Biochemist: The target is a bacterial KTSC domain-containing protein: MRFEDVYFSKEDRYSIGLETDSGRYYISIPVSNGLVDYEEYYAIDTEQYKLFLGNKSAAIPFVEACRRHEHDDLLIQKPGTNRGTPV

The starting binder is a nanobody: QVQLVESGGGLVQAGGSLRLSCAASGFTDSILITAWFRRAPGKEREFVAAIESIRDVTFYTDSVKGRFTISRDHAKNTVSLQMNSLRPEDTAVYYCAARTLDSDPSSRDVYGYWGQGTRVTVSA

Folding the sequences together gives this model.
């Protein structure tokens, strides 16, 4: 897997990009479990990709839902037993 | 419903250049991403470069950054890979692949259309 960011929001702490091996678009958020910091990557469809790149504030409700674990079915990499919390 | 045909492969000395082309036909307006992959003898297929049609953003694997350039000709439905400063390690069969609008977004791999490949050999 190879995640390549197209856009990074410092203020709202998320990224949008392409997973180049599979061709899937994503939005990602930083998480930490106290031992390591890493990114959680959520698959998004083409319309979401267009919308979020064209209007950055439109991504916020989706990002916040990811932080509440409301989109775990979209995770490109399934979490392990020591899952981090959003930072 | 999309067909992809690669061309431009061949034999070249290290330090040389080649330009690969991927010609698309069929429902070409449905193409979201065109990508180049390569397979060296005895190795798994690996990503090389891609261009996406929404903002024409380009992507490269680290080993080709600065040497390879992907570009798209909208009028001709062609994606090209300009390969400069070629190395023996670039020797592979190069494949063009496409993701289209009708791809299943829940799939682990949404590149639904593939060309037959073009061979690139870089001699020392």
């Amino acid at each position: 897997m190879r995640f390549e960011d197209v856009y990074f929001s410092k203020e709202d702490r998320y990224s949008i990009g392409l997973e180049t091996d599979s061709g899937r678009y994503y939005i990602s958020i930083p998480v930490s479990n106290g031992l390591v910091d890493y990114e959680e990557y959520y698959a998004i469809d083409t319309e979401q990709y267009k919308l979020f790149l064209g209007n950055k504030s439109a991504a916020i409700p989706f990002v916040e839902a990811c932080r509440r674990h409301e989109h775990d079915d979209l995770l490109i990499q399934k979490p392990g037993t020591n899952r981090g919390t959003p930072v | 419903q999309v067909q992809l045909v690669e061309s431009g492969g061949g034999l070249v000395q290290a330090g040389g250049s080649l330009r690969l082309s991927c010609a698309a036909s069929g429902f070409t307006d449905s193409i979201l991403i065109t990508a180049w992959f390569r397979r060296a003898p005895g190795k798994e297929r690996e990503f090389v470069a891609a261009i996406e049609s929404i903002r024409d953003v380009t992507f490269y694997t680290d080993s080709v950054k600065g040497r390879f350039t992907i570009s798209r000709d909208h009028a001709k439905n062609t994606v090209s890979l300009q390969m400069n400063s070629l190395r023996p390690e670039d020797t592979a069969v190069y494949y063009c692949a496409a993701r289209t609008l009708d791809s299943d977004p829940s799939s682990r791999d949404v590149y639904g259309y593939w060309g037959q490949g073009t061979r690139v050999t870089v001699s020392a």

Where do they meet?

Structural biologist: The site spans the target's Thr20 to Ser22 loop, strand residues including Val6, Leu18 and Gly23 to Tyr25, and a helix bearing Thr46, Tyr49, Lys50 and Leu53. The nanobody's CDR3 lies along Thr20 to Tyr25, while CDR1 and CDR2 reach the strands and helix. Numbering runs sequentially along each chain, without an antibody scheme. All structures and binding effects here are predictions, so experiments might disagree.

Biochemist: Does the binder's Ser53Leu with Arg108Phe compromise binding relative to the start?

Structural biologist: No, it's a predicted improvement and becomes the running best. Before and after, position 53 has no steady target contact and position 108 only grazes the target's Ser22 and Arg24. However, the binder's Glu52 now packs against the target's Tyr25 and Tyr49 and hydrogen-bonds to Tyr49. The benefit may be indirect, and neither mutation can take sole credit.

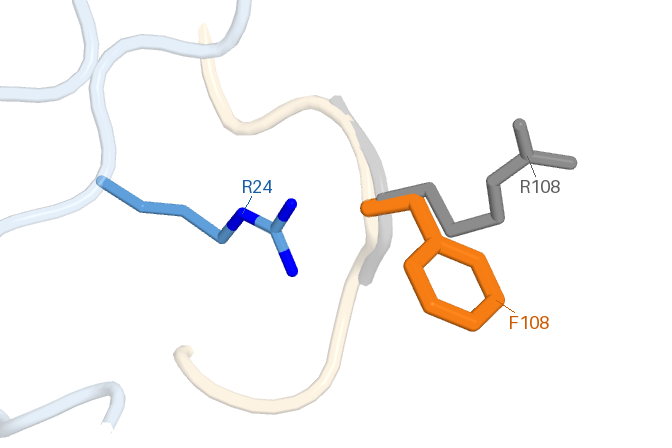
Arg108Phe beside target Arg24, with the old side chain gray, the new one orange and the target's residues blue. These views use one predicted model apiece and draw its polar contacts as dashes; the description keeps to bonds found in a majority of the models.

Biochemist: What should Arg99Lys with Phe108Tyr do to complex formation?

Structural biologist: It is predicted to be strongly disfavoured, with no reliable binding arrangement. In the running best, the binder's Arg99 lies against the target's Tyr25 and hydrogen-bonds to Thr46 and the Gly23 backbone. Lysine keeps the charge but may not span those partners as arginine's broad guanidinium does, though position 108 changes too.

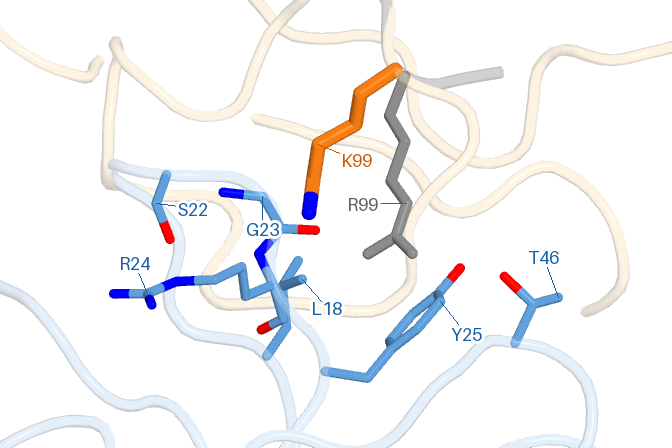
Arg99Lys laid onto the earlier pose, with target Leu18, Gly23, Tyr25 and Thr46.

Biochemist: Is the Asp109Phe mutant predicted to bind more strongly?

Structural biologist: No, it is expected to bind far more weakly. The aspartate only brushes the target's Asp21 and Ser22, whereas phenylalanine rests against Arg24. Meanwhile the binder's Phe37 and Tyr111 lose their packing with target Asp21, and Glu52 its packing with target Tyr25. The new contact seems to come at their expense.

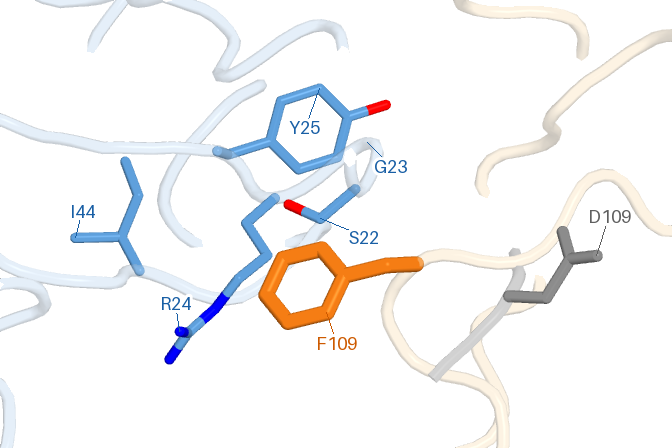
Asp109Phe near target Ser22 to Tyr25, with the old binder laid onto the new pose.

Biochemist: Does Ile33Leu with Arg99Asp make the binder stickier?

Structural biologist: No, far less sticky in the prediction, which cannot place it confidently. The binder's Ile33 normally nestles against the target's Leu18, Gly23 and Tyr25. Leucine branches differently, and aspartate at 99 reverses the charge and is probably too short for arginine's hydrogen bonds. Either could contribute.

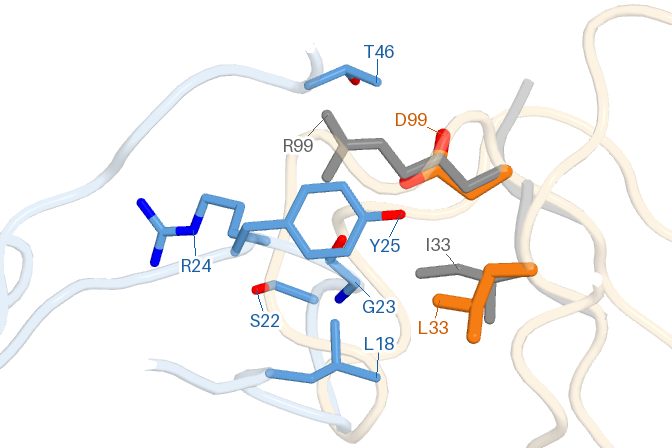
Arg99Asp and Ile33Leu laid onto the earlier pose, with target Leu18, Gly23, Tyr25 and Thr46.

Biochemist: Does Val110Leu compromise binding relative to the running best?

Structural biologist: Yes, predicted binding suffers badly. The binder's Val110 makes a backbone-to-backbone hydrogen bond with the target's Ser22 and sits against Gly23 and Arg24. With leucine, no dependable complex emerges. The old contacts don't explain so large an effect from so modest a change.

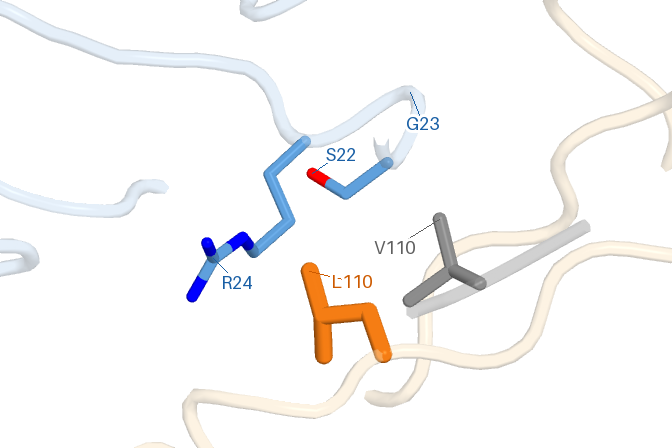
Val110Leu beside target Ser22, Gly23 and Arg24.

Biochemist: Predict the effect of Phe108Trp with Tyr111Asp on complex formation.

Structural biologist: It is predicted to be heavily disfavoured. The binder's Tyr111 lies along the target's Thr20 to Gly23 and hydrogen-bonds to the Thr20 backbone; aspartate holds no steady contact. Tryptophan at 108 picks up hydrogen bonds to the target's Thr20 and Ser22 backbones, but the binder shifts. Despite fresh contacts with target Val6, Lys50 and Leu53, the binder's Leu32, Ile33 and Phe37 each lose packing.

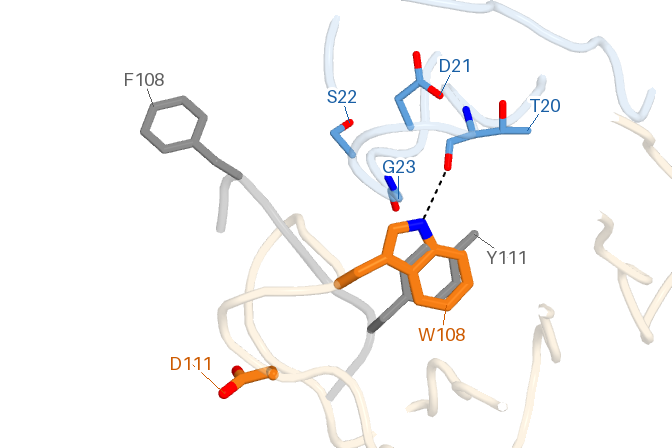
Phe108Trp and Tyr111Asp near target Thr20 to Gly23, with the old binder laid onto the new pose.

Biochemist: Is the mutant with Ile54Leu and Tyr111Thr predicted to bind more strongly?

Structural biologist: No, its modelled binding is far weaker, and its placement uncertain. The binder's Ile54 ordinarily leans on the target's Tyr49 and Lys50. Leucine stays hydrophobic, whereas threonine at 111 lacks tyrosine's ring and reach. I suspect the threonine more, but this pair doesn't separate them.

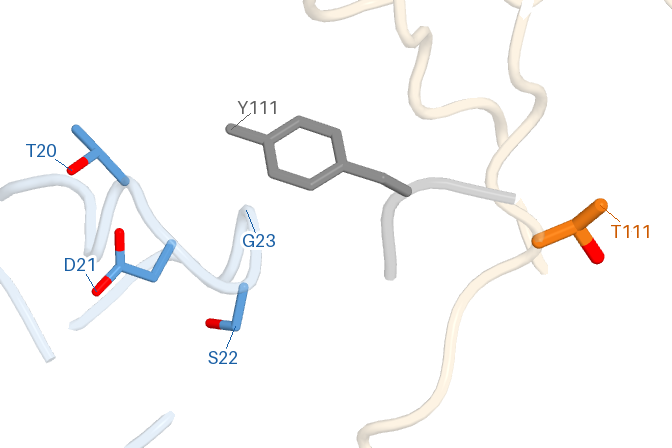
Tyr111Thr laid onto the earlier pose, with target Thr20 to Gly23.

Biochemist: Does Glu52Ile with Arg99Met make it stickier?

Structural biologist: No, it is computed to be much less sticky, without a convincing bound position. Both replacements are hydrophobic and cannot reproduce the hydrogen bonds from Glu52 to the target's Tyr49, or from Arg99 to its Gly23 and Thr46. Packing alone may be insufficient here.

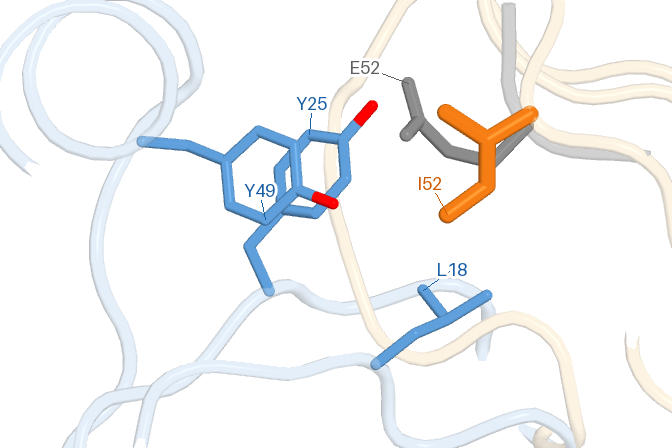
Glu52Ile laid onto the earlier pose, with target Leu18, Tyr25 and Tyr49.

Biochemist: Does Tyr111Gln compromise binding?

Structural biologist: Yes, severely, by prediction. Glutamine keeps no steady hold on the target's Thr20 to Gly23. The binder's Arg99 gains packing with target Gly23 but loses Tyr25 and Thr46, and Val110 loses its backbone bond to target Ser22. Binder Asp104 also approaches the like-charged target Asp45. This single mutation suggests that the tyrosine helps seat much of CDR3.

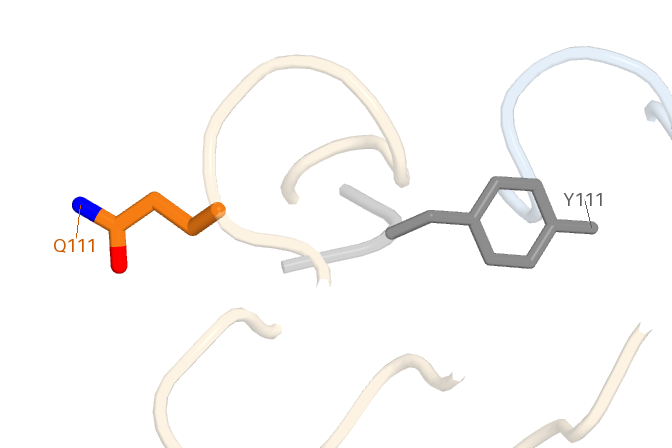
Tyr111Gln, with the old binder laid onto the new pose and no target residue close enough to draw.

Biochemist: How should Arg99Gln with Phe108Tyr affect complex formation?

Structural biologist: It is predicted to be strongly disfavoured, with no trustworthy arrangement. Glutamine can hydrogen-bond but lacks arginine's charge and length. Every replacement of Arg99 fares poorly, which suggests its bridge from target Gly23 to Thr46 matters, although each comes with another mutation.

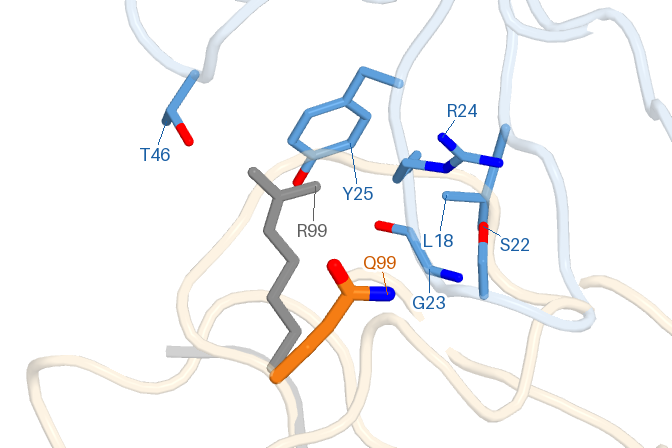
Arg99Gln laid onto the earlier pose, with target Leu18, Gly23, Tyr25 and Thr46.

Biochemist: Is the mutant with Ser107Gly and Val110Leu predicted to bind more strongly?

Structural biologist: Yes, stronger binding is predicted, and it becomes the running best. Leu110 keeps valine's backbone bond to the target's Ser22 and its packing with Gly23 and Arg24, while position 107 still only skims target Arg24. Since Val110Leu alone fares badly, glycine makes the difference in this background. Its flexibility might help this version of the loop accommodate leucine, but the contacts reveal no cause.

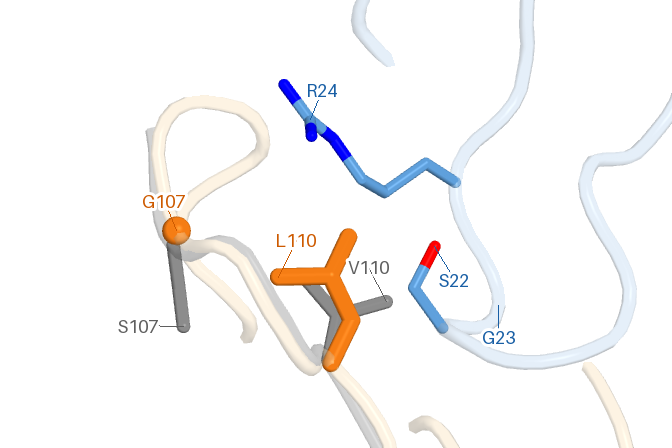
Val110Leu and Ser107Gly beside target Ser22, Gly23 and Arg24.

Biochemist: Does Glu52Val with Gly107Asn make it stickier?

Structural biologist: No, it is expected to be far less sticky, and no clear complex appears. In the running best, Glu52 packs against and hydrogen-bonds to both Tyr25 and Tyr49 of the target. A carboxylate suits tyrosine hydroxyls, while valine, like isoleucine earlier, offers them no partner. Asparagine at 107 may also contribute.

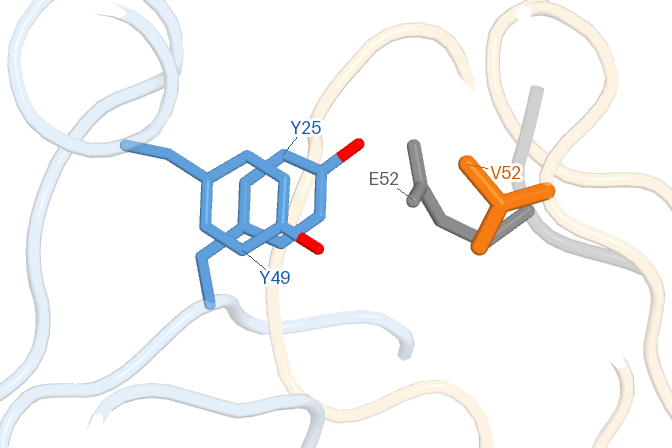
Glu52Val laid onto the earlier pose, with target Tyr25 and Tyr49.

Biochemist: Does Val57Ala compromise binding?

Structural biologist: No, predicted binding roughly matches the running best, which keeps valine. Either side chain only grazes the target's Val6. Nearby contacts shuffle: the binder's Leu32 gains packing with target Tyr25 as Glu52 and Ile54 lose it, and Glu52 drops its hydrogen bond to target Tyr49. That particular bond therefore seems dispensable.

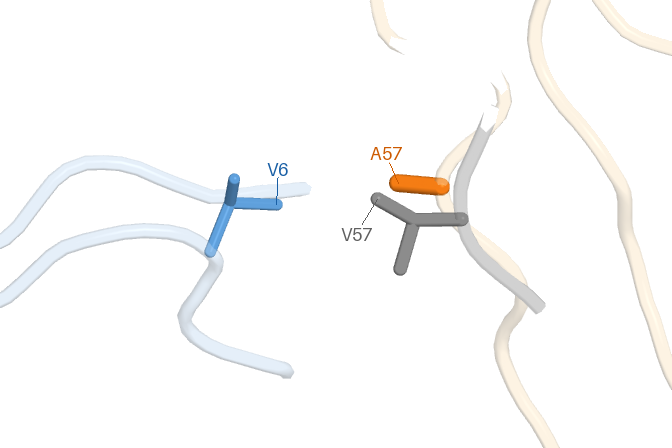
Val57Ala beside target Val6.

Biochemist: Predict the effect of Arg55Ala on complex formation.

Structural biologist: It is predicted to be favoured, and this becomes the running best. Arginine rests against the target's Tyr49 and Leu53, while alanine merely brushes those and Val6. Reduced contact doesn't explain a gain, though alanine may avoid the cost of confining a long, charged side chain against a largely hydrophobic patch.

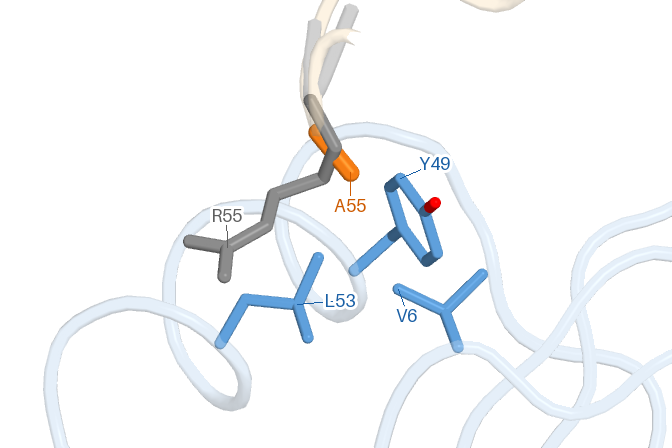
Arg55Ala beside target Val6, Tyr49 and Leu53.

Biochemist: Is the mutant with Gly107Ser and Phe108Arg predicted to bind more strongly?

Structural biologist: No, modelled binding is comparable, so the running best stands. Both positions revert to their starting residues and still make only glancing contact around the target's Arg24. Leu110 is tolerated here alongside Ser107, so its need for glycine apparently depends on the surrounding sequence.

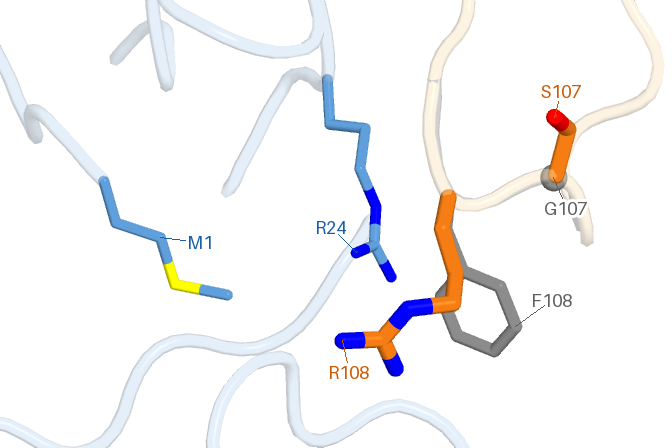
Phe108Arg and Gly107Ser with target Met1 and Arg24.

Biochemist: Does Ile33Val with Phe108Arg make it stickier?

Structural biologist: No, it is predicted to be about equally sticky, and neither mutation is kept. The shorter valine retains the target's Leu18 but loses Gly23 and Tyr25, while position 108 stays peripheral. A slightly smaller hydrophobic residue at 33 seems acceptable.

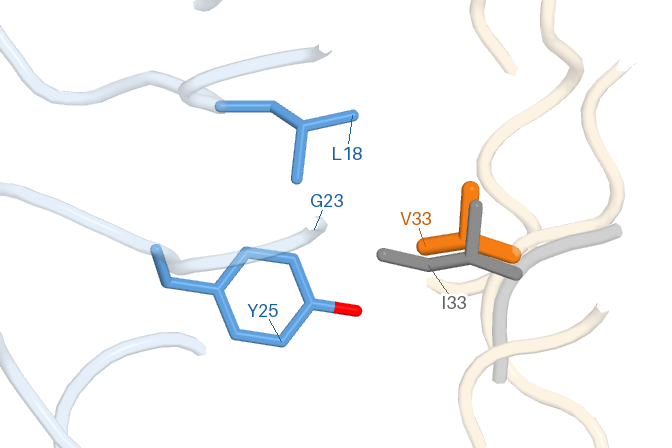
Ile33Val beside target Leu18, Gly23 and Tyr25.

Biochemist: Does Ile54Leu with Leu110Val compromise binding?

Structural biologist: Yes, predicted binding is weaker. Leucine at 54 keeps the target's Tyr49 and Lys50 but loses Tyr25, which isoleucine reaches in the running best. Valine at 110 has the same partners as leucine. Either the lost packing or the smaller side chain at 110 could be responsible.

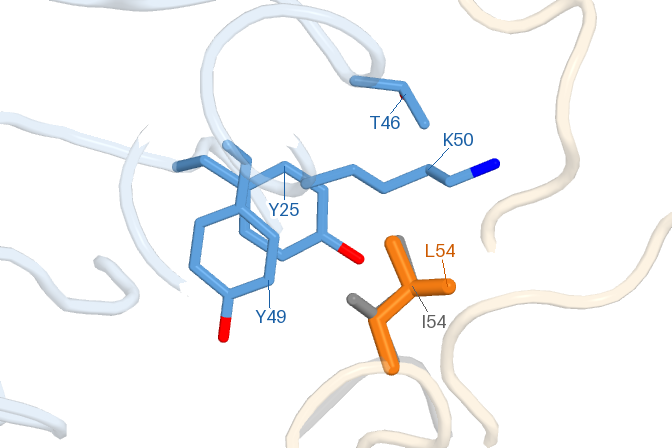
Ile54Leu with target Tyr25, Thr46, Tyr49 and Lys50.

Biochemist: What should Asp109Tyr with Tyr111Asp do to complex formation?

Structural biologist: It is predicted to be disfavoured. Tyrosine at 109 hardly reaches the target's Ser22, and aspartate at 111 has no lasting contact. The binder's Leu110 lets go of target Ser22 to Arg24, and binder Asp104 gains a hydrogen bond to the target's Thr46 backbone but sits against negatively charged Asp45. A nearby tyrosine apparently cannot stand in for Tyr111.

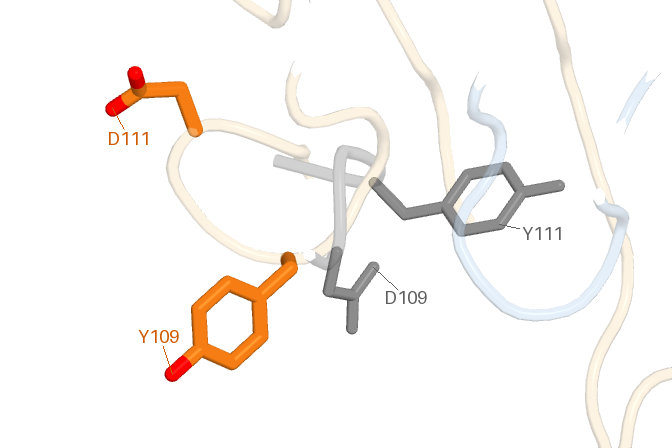
Tyr111Asp and Asp109Tyr, with the old binder laid onto the new pose and no target residue close enough to draw.

Biochemist: Which design comes out best overall?

Structural biologist: The one carrying Ser53Leu, Arg55Ala, Ser107Gly, Arg108Phe and Val110Leu: QVQLVESGGGLVQAGGSLRLSCAASGFTDSILITAWFRRAPGKEREFVAAIELIADVTFYTDSVKGRFTISRDHAKNTVSLQMNSLRPEDTAVYYCAARTLDSDPSGFDLYGYWGQGTRVTVSA

It is predicted to bind far better than the start, with a confidently modelled interface.

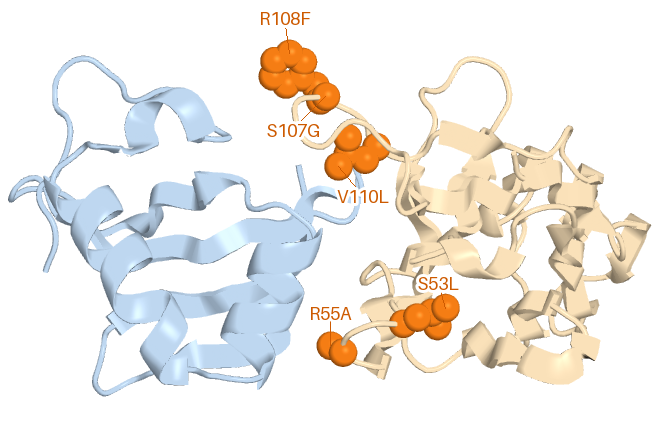
The final complex, with the target pale blue, the binder pale orange and side chains that differ from the start as orange spheres.

Biochemist: So what does this target want from a binder?

Structural biologist: The predictions favour tyrosine at binder position 111, covering the target's Thr20 to Gly23, and probably arginine at 99, linking its Gly23, Tyr25 and Thr46. At 110 they favour an aliphatic residue whose backbone pairs with target Ser22, although leucine works only in some sequence contexts. Glutamate at 52 appears to suit the target's Tyr25 and Tyr49, flanked by hydrophobic packing from isoleucine or valine at 33 and isoleucine at 54. Alanine is preferred to arginine at 55. The framework's Phe37, Phe47 and Phe59 add packing, though no mutant tests them.

The predictions argue against small or polar replacements for Tyr111, phenylalanine at 109 and, less certainly, replacing Arg99 or making position 52 hydrophobic. Positions 57, 107 and 108 allow some variation, but CDR3 mutations are best judged together, because a residue that scarcely meets the target can decide how another fares.